A binder for this site on lysozyme g faces a mixed surface: basic and acidic side chains lie close together, with aromatic rings among them. An antibody Fv has to accommodate both kinds of charge while covering the nonpolar patches.

Target sequence: MGYGDITQVETSGASSKTSRQDKLEYDGVRASHTMAQTDAGRMEKYKSFINNVAKKHVVDPAVIAAIISRESRAGNVIFNTTPPGWGDNYNGFGLMQVDKRYHEPRGAWNSEEHIDQATGILVNFIQLIQKKFPSWSTEQQLKGGIAAYNTGDGRVESYESVDSRTTGKDYSNDVVARAQWYKKTGFRGIPLGQPKCSALNNK

Starting Fv: VH: EVQLVESGGGLVQPGGSLRLSCAASGFSISDYEMHWVRQAPGKGLEWVASIDEDGDYTYYADSVKGRFTISADTSKNTAYLQMNSLRAEDTAVYYCAREPVGWKPQDYFDYWGQGTLVTVSS VL: DIQMTQSPSSLSASVGDRVTITCRASQSMWSTVAWYQQKPGKAPKLLIYSSSSLASGVPSRFSGSRSGTDFTLTISSLQPEDFATYYCQQFSDGSYTFGQGTKVEIK

The predicted pose of the binder on its target:
């Protein structure tokens, strides 16, 4: 709530470049939701860290979860790298891919300290976008800050082209869509369509 | 190996038009952002225009906006700069340059062509 | 168009000297600078990217560093082939901008 309402942020979801990572035959908001859902089980182990950090920074925990999903698939693409936790040719560190070109990484790649550092970086970018574009709505400024987390505030030039310089040309659109899915499902979501409570009780 | 070869420069009168080409080899321009950077005689470097790796976004320096158009043809592995309403201050060597596309934006030009001279003079 | 502040505009040095060139970048949170070398009649050549990373094939006597918004290119021991003009470059506010250049001449 401190940085606008994520459910009111405009999104076109994932580009086809991004959706191909999961071999989806569709893109857009549907693809973003599918990828967020795919990551939901792995996300459960970080929920307490995410909630603690979200409370500290006054950021919607769904936004943090969405960035973890987009950046590392909730750790799935970095847990067995050498060394563990590094992506992007050893430029990105941890669940939220802190960029070592600009920041000294803190904590283990999957720790609360890492999520705290990365969320602080996100908040700084939201605040820079608020200063750069004071006429944007609060929700537009949140989306711009999410884009800046990927590309830096200098490459966010207008709202209409907010993602034009981001990875996949879709970073903020995809993250917003994933965040909306996590917010709707409490990011503890078990895929609906089967009575999962019965399955869990049988174990 | 990696090569960028500019062509299409020459002498043109003020108000005229010229089309520059940047033929790439040793890599696919669909994997890079392509740029035009110019250098007036005895002067420094000035960025002119950019096109992203997919051809979806184009960007221009204020000094050329509305007069120049960057484009790319991936089937010919070639970038272009259409220059209209040319002025004397457009006289320069025009370099083609590429920017790597990574997991995150990179902000540097890792390879440059040899340049082609455009002279705008009556 | 915003031009980066680069200093000095020229310098004279002897082979073996330590040479330092400075650029001031915009106050963006993620300001980085690239450094290029240009010899007369030739295209620029990338030396340093992301402020301090050495480009492939560039000798280790070249280094880049940052202090706040000031970025520095250092040549630790100048060689005869290093006499050239050097440019810094950043991306800021929708534009790729260059410093005005530093001509390094033999003393």
């Amino acid at each position: 709530m401190g940085y606008g309402d994520i459910t009111q942020v405009e999104t076109s979801g994932a580009s086809s470049k991004t959706s191909r990572q999961d071999k989806l035959e569709y893109d857009g908001v549907r693809a973003s939701h599918t990828m967020a859902q795919t990551d939901a089980g792995r996300m459960e182990k970080y929920k307490s860290f995410i909630n603690n950090v979200a409370k500290k920074h006054v950021v919607d925990p769904a936004v943090i979860a969405a960035i973890i999903s987009r950046e590392s698939r909730a750790g799935n693409v970095i847990f067995n790298t050498t060394p563990p936790g590094w992506g992007d040719n050893y430029n990105g560190f941890g669940l939220m891919q802190v960029d070592k070109r600009y920041h000294e990484p803190r904590g283990a790649w999957n720790s609360e300290e890492h999520i705290d550092q990365a969320t602080g970086i996100l908040v700084n970018f939201i605040q820079l976008i608020q200063k750069k574009f004071p006429s944007w709505s609060t929700e537009q400024q949140l989306k711009g800050g999410i884009a800046a987390y990927n590309t830096g505030d200098g490459r966010v030039e207008s709202y209409e082209s907010v993602d034009s310089r981001t990875t996949g040309k879709d970073y903020s659109n995809d993250v917003v869509a994933r965040a909306q899915w996590y917010k709707k499902t409490g990011f503890r979501g078990i895929p609906l369509g089967q009575p999962k409570c019965s399955a869990l009780n049988n174990k | 190996e990696v090569q960028l070869v500019e062509s299409g420069g020459g002498l043109v009168q003020p108000g005229g038009s010229l089309r520059l080409s940047c033929a790439a080899s040793g890599f696919s321009i669909s994997d890079y952002e392509m740029h035009w950077v110019r250098q007036a005689p005895g002067k420094g470097l000035e960025w002119v225009a950019s096109i992203d790796e997919d051809g979806d976004y184009t960007y221009y320096a204020d000094s050329v906006k509305g007069r120049f158009t960057i484009s790319a043809d991936t089937s010919k592995n070639t970038a272009y700069l259409q220059m209209n309403s040319l002025r004397a201050e457009d006289t320069a060597v025009y370099y083609c340059a590429r920017e790597p596309v990574g997991w995150k934006p990179q902000d540097y030009f890792d390879y440059w062509g040899q340049g082609t001279l455009v002279t705008v003079s009556s | 168009d915003i031009q980066m502040t680069q200093s000095p505009s020229s310098l004279s040095a002897s082979v073996g000297d330590r040479v330092t060139i400075t650029c001031r970048a915009s106050q963006s949170m993620w300001s980085t600078v690239a450094w290029y070398q240009q010899k007369p009649g030739k295209a620029p050549k990338l030396l340093i990217y992301s402020s301090s990373s050495l480009a492939s094939g560039v000798p280790s006597r070249f280094s880049g560093s940052r202090s706040g918004t000031d970025f520095t290119l250092t040549i630790s021991s100048l060689q005869p082939e290093d006499f050239a003009t050097y440019y810094c470059q950043q991306f800021s506010d929708g534009s790729y901008t260059f410093g005005q250049g530093t001509k390094v001449e033999i003393k």

H: and L: mark heavy- and light-chain residues, numbered sequentially along each chain; residues without a prefix are the target's. All structures and binding outcomes here are computed, not measured.

## Trial 1: CDR-H2

What does H:Asp54Phe/H:Tyr59Asn do? It ranks far worse than the starting design, which stays the current lead. H:Asp54 forms a salt bridge with Lys17, while H:Tyr59 hydrogen-bonds to Ser164 and lies against Arg165. The substitutions remove a charge and shorten that reach, but the variant cannot be placed reliably, so the cause is uncertain.

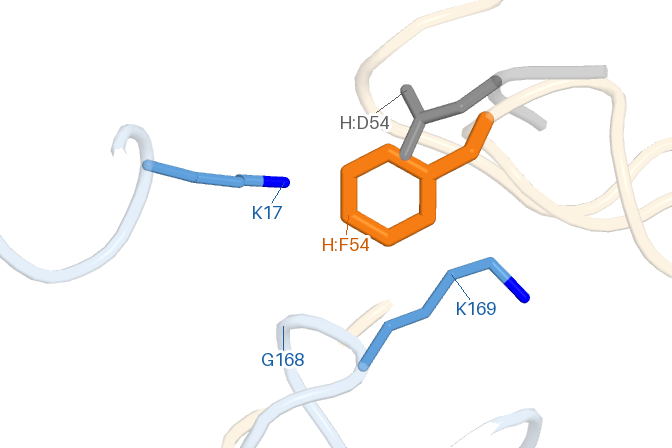
H:Asp54Phe near Lys17 and Lys169, with the old side chain gray, the new one orange and target residues blue. Only one of the repeated predictions is pictured each time, with dashes for its possible hydrogen bonds; the text follows the consensus of the predictions, so the two can differ.

## Trial 2: CDR-L1

How does L:Thr32Ile fare? Computed binding goes up, and this becomes the current lead. Threonine touches Tyr102; isoleucine reaches Arg101 too, probably because its larger nonpolar surface suits the ring and arginine's hydrocarbon stem. Elsewhere, CDR-L3 gains hydrogen bonds to Gly154 and Arg155, while L:Met29 and L:Trp30 lose some contacts.

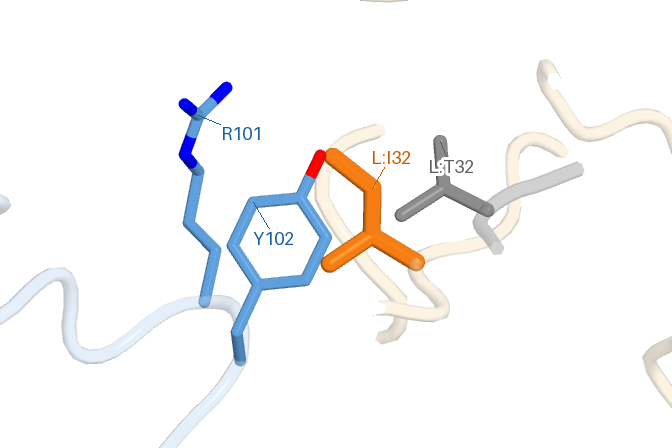
L:Thr32Ile beside Arg101 and Tyr102.

## Trial 3: CDR-H2 and CDR-H3

What comes of H:Tyr59Asp/H:Lys104Arg/H:Pro105Ile? Predicted binding falls sharply. In the current lead, H:Tyr59 holds Ser164 and Arg165, H:Lys104 hydrogen-bonds to the Gln97 backbone, and H:Pro105 rests on Thr151 and Arg155. Losing tyrosine's ring or proline's rigidity could matter, but no dependable model of the complex emerges to tell us.

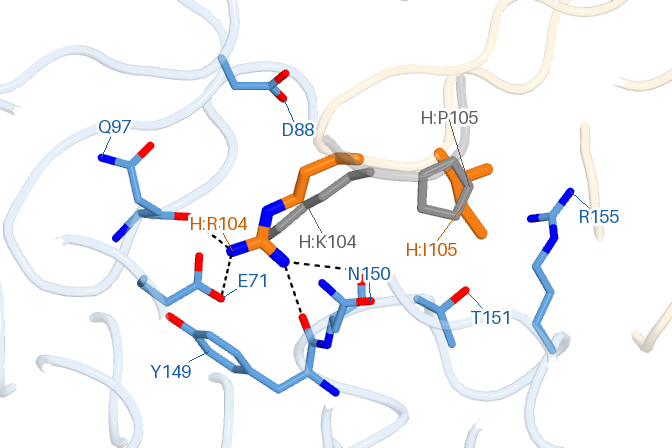
H:Lys104Arg/H:Pro105Ile near Gln97, Thr151 and Arg155.

## Trial 4: Positions H:52 and H:105

And H:Asp52Glu/H:Pro105Lys? The pair ranks worse. Glutamate keeps the salt bridge to Lys169 but not aspartate's packing, and H:Glu53 and H:Asp54 lose their salt bridges, although H:Asp56 and L:Asp93 gain others. Lysine still touches Arg155 but gives up proline's contact with Thr151 and backbone hydrogen bond to Arg101. Either substitution could be responsible.

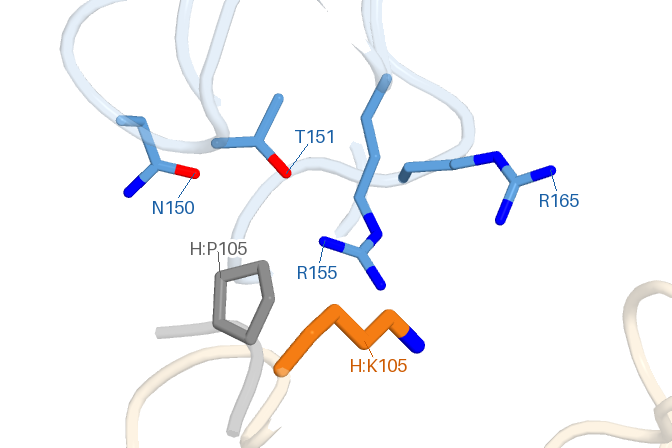
H:Pro105Lys near Thr151 and Arg155.

## Trial 5: CDR-H3 and CDR-L1

What happens with H:Trp103Lys/L:Met29Phe? It ranks better and takes over as the current lead. Lysine gives up tryptophan's contacts with Gly92 and Gln97, but stays against acidic Asp88 and keeps the backbone hydrogen bond to Thr167. Where methionine touches only Asn124, phenylalanine also covers His103, Ile121, Phe125 and Leu128. Both charge matching and nonpolar burial are plausible contributors.

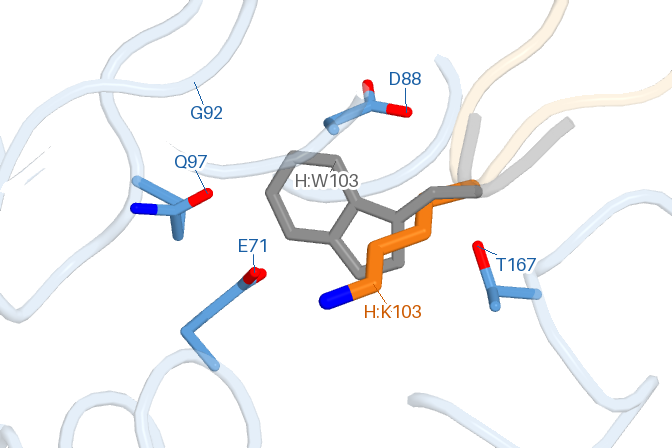
H:Trp103Lys near Asp88, Gln97 and Thr167.

## Trial 6: CDR-H3 and CDR-L3

How does H:Gln106Arg/H:Asp107Thr/L:Tyr96His compare? Computed binding rises, and all three enter the current lead. Glutamine only grazes Arg101; arginine makes a backbone hydrogen bond to it and a salt bridge to Asp88, perhaps offsetting the nearby like charge. H:Thr107 trades aspartate's salt bridge with Arg155 for a hydrogen bond and loses the bond to Tyr102. L:His96 drops tyrosine's hydrogen bond to Arg155. H:Lys103 and H:Lys104 gain bonds to Asn150 and Tyr149, respectively, so the benefit may be spread along the loop.

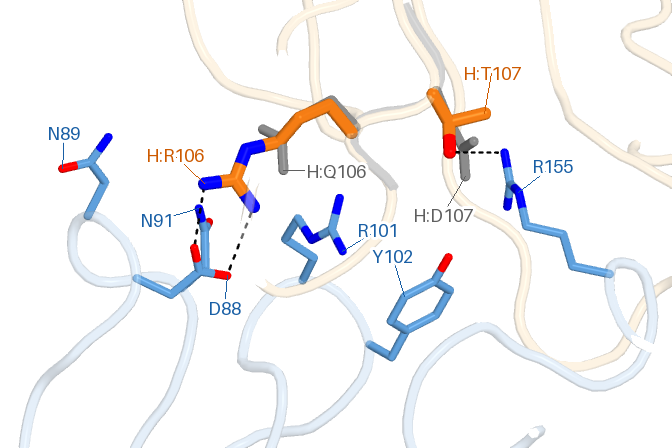
H:Gln106Arg/H:Asp107Thr near Asp88, Arg101 and Arg155.

## Trial 7: Positions H:99 and L:31

What follows from H:Glu99Asp/L:Ser31Pro? The design ranks far worse, with no trustworthy binding geometry. H:Glu99 only brushes Arg155, and L:Ser31 scarcely meets Tyr102, so the contacts do not explain the drop. A shorter acid or a backbone-restricting proline might disturb loop shape.

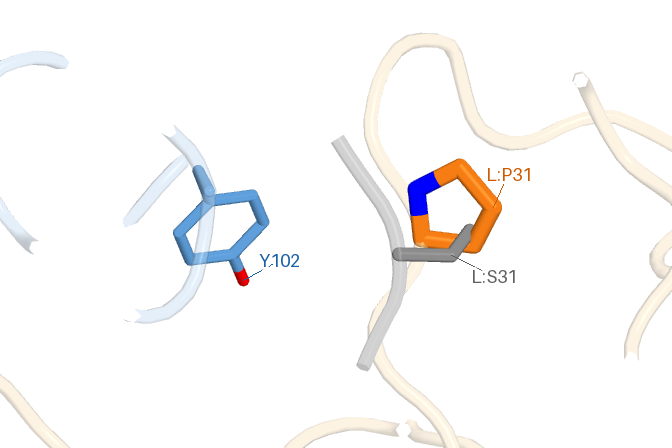
L:Ser31Pro beside Tyr102.

## Trial 8: CDR-L1 and CDR-L3

Where does L:Ile32Trp/L:Phe91Met land? Far below the current lead in predicted binding. Tryptophan still covers Arg101 and Tyr102, adding a backbone hydrogen bond to Tyr102. Methionine makes one to Arg155 but loses phenylalanine's packing on Arg155 and Arg165, and H:Pro105 and H:Thr107 also release Arg155. New salt bridges elsewhere apparently do not compensate.

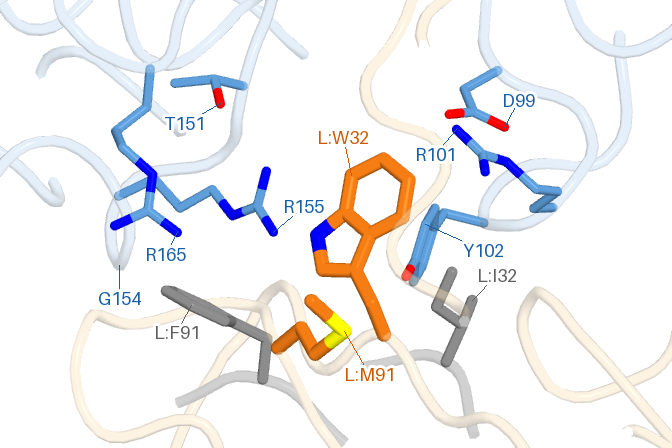
L:Ile32Trp/L:Phe91Met near Arg101, Tyr102, Arg155 and Arg165.

## Trial 9: Position H:52

What about H:Asp52Gln alone? It ranks about the same, and the current lead stands. Glutamine replaces the Lys169 salt bridge with hydrogen bonds to Lys169 and the Ser164 backbone. H:Asp54 and H:Asp56 now pair with Lys169, while H:Glu53 lets go and the bridges to Lys17 disappear. Neighbouring acids seem able to cover for one another.

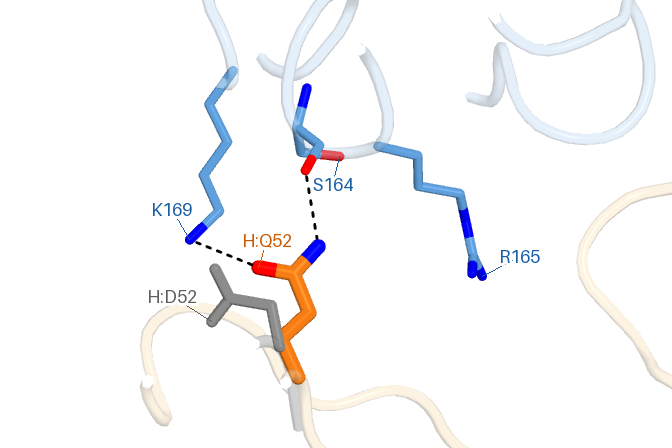
H:Asp52Gln beside Ser164 and Lys169.

## Trial 10: CDR-H2 and CDR-L1

What is the effect of H:Asp54Asn/H:Tyr57Leu/L:Ile32Leu? Computed binding goes down steeply. Asparagine loses the Lys17 salt bridge, though trial 9 tolerates that loss. H:Leu57 still meets Ser164 and Lys169, and L:Leu32 still meets Arg101 and Tyr102. However, H:Tyr59, H:Arg106 and H:Thr107 lose hydrogen bonds, suggesting a wider disturbance of the fit.

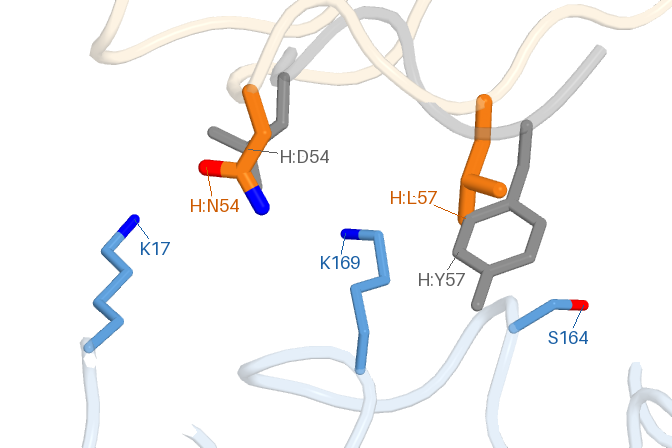
H:Asp54Asn/H:Tyr57Leu near Lys17, Ser164 and Lys169.

## Trial 11: Position H:104

How does H:Lys104Tyr do? It ranks worse. Lysine hydrogen-bonds to the Tyr149 backbone and lies against Asn150. Tyrosine loses that bond but hydrogen-bonds to Glu71 and the Gln97 backbone, and contacts Gln97, Asp99 and Asn150. Added contacts thus fail to explain the result; a positive charge may simply suit this acidic neighbourhood better.

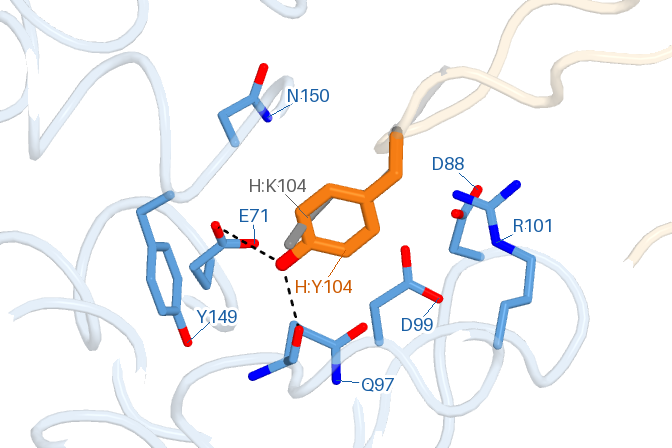
H:Lys104Tyr among Glu71, Gln97, Asp99, Tyr149 and Asn150.

## Trial 12: Positions H:106 and L:31

What does H:Arg106Phe/L:Ser31Met bring? A large drop in predicted binding. Phenylalanine loses the Asp88 salt bridge and the backbone hydrogen bond to Arg101, bonding through its backbone to Arg155 instead, while H:Thr107 leaves Arg155. Methionine, like serine, hardly reaches Tyr102. The missing charge is a likely cause, though it is not tested alone.

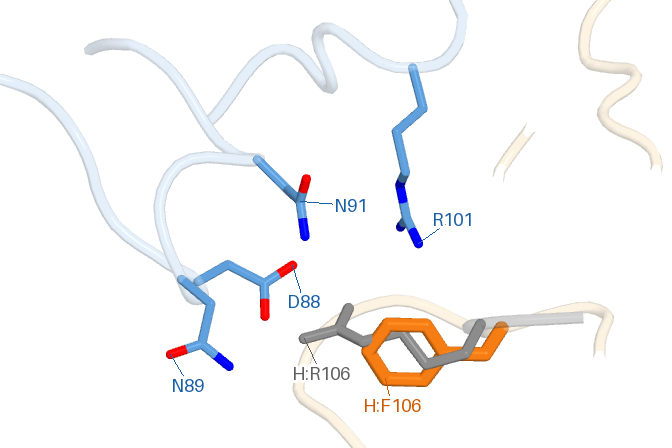
H:Arg106Phe near Asp88 and Arg101.

## Trial 13: Positions H:52, H:57 and H:105

How does H:Asp52Asn/H:Tyr57Ser/H:Pro105Lys perform? It ranks far worse. Asparagine and serine retain only slight contact with Lys169, and serine also slips from Ser164, where tyrosine offers a broad face. H:Lys105 keeps Arg101 and Arg155 and reaches Arg165, but leaves Thr151. Thinner packing around Lys169 and a positive charge among arginines may both hurt.

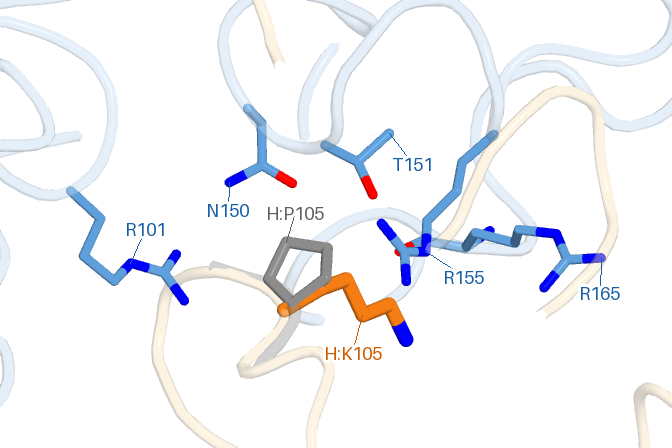
H:Pro105Lys near Arg101, Thr151, Arg155 and Arg165.

## Trial 14: Positions L:32 and L:93

What results from L:Ile32Asp/L:Asp93Ser? Computed binding goes far down. L:Asp32 forms a salt bridge with Arg101 but forfeits isoleucine's packing on Arg101 and Tyr102. Position L:93 merely swaps a faint contact with Gly154 for one with Glu157, and H:Lys104 loses Tyr149 and Asn150. Nonpolar cover may be worth more here than an ion pair.

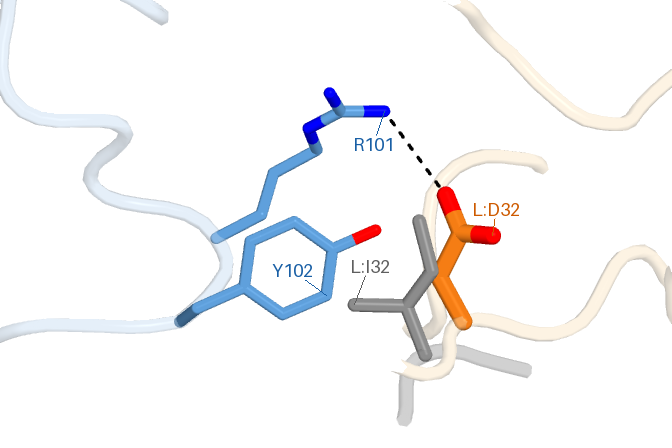
L:Ile32Asp beside Arg101 and Tyr102.

## What the target asks of a binder

The best design comes from trial 6 and carries H:Trp103Lys/H:Gln106Arg/H:Asp107Thr/L:Met29Phe/L:Thr32Ile/L:Tyr96His. It ranks far better than the start, with a confidently predicted interface.

Final Fv: VH: EVQLVESGGGLVQPGGSLRLSCAASGFSISDYEMHWVRQAPGKGLEWVASIDEDGDYTYYADSVKGRFTISADTSKNTAYLQMNSLRAEDTAVYYCAREPVGKKPRTYFDYWGQGTLVTVSS VL: DIQMTQSPSSLSASVGDRVTITCRASQSFWSIVAWYQQKPGKAPKLLIYSSSSLASGVPSRFSGSRSGTDFTLTISSLQPEDFATYYCQQFSDGSHTFGQGTKVEIK

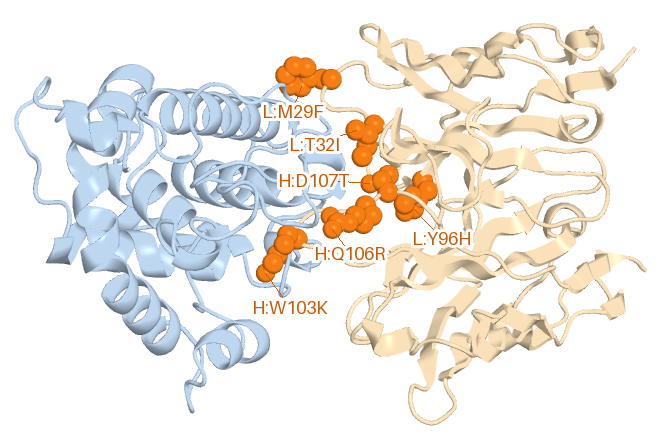
The final complex, target pale blue and binder pale orange, with side chains that differ from the start as orange spheres.

The predictions favor a basic CDR-H3, with H:Lys103 and H:Arg106 at Asp88 and H:Lys104 beside Tyr149 and Asn150. They favor an acidic CDR-H2 facing Lys169, although H:52 tolerates glutamine, with H:Tyr57 and H:Tyr59 covering Ser164, Arg165 and Lys169.

Arg155 is met by H:Pro105, L:Phe91 and the hydroxyl of H:Thr107. At Arg101 and Tyr102, nonpolar L:Ile32 is the only substitution shown to help on its own, with L:Trp30 covering Tyr102, His103 and Phe125 alongside. The role of L:Phe29 is less certain, since its contacts vary between models.

The predictions disfavor tyrosine at H:104. On weaker evidence, because the substitutions come in groups, they also discourage lysine at H:105, phenylalanine at H:106, smaller side chains at H:57 or H:59, and replacing L:Ile32 or L:Phe91.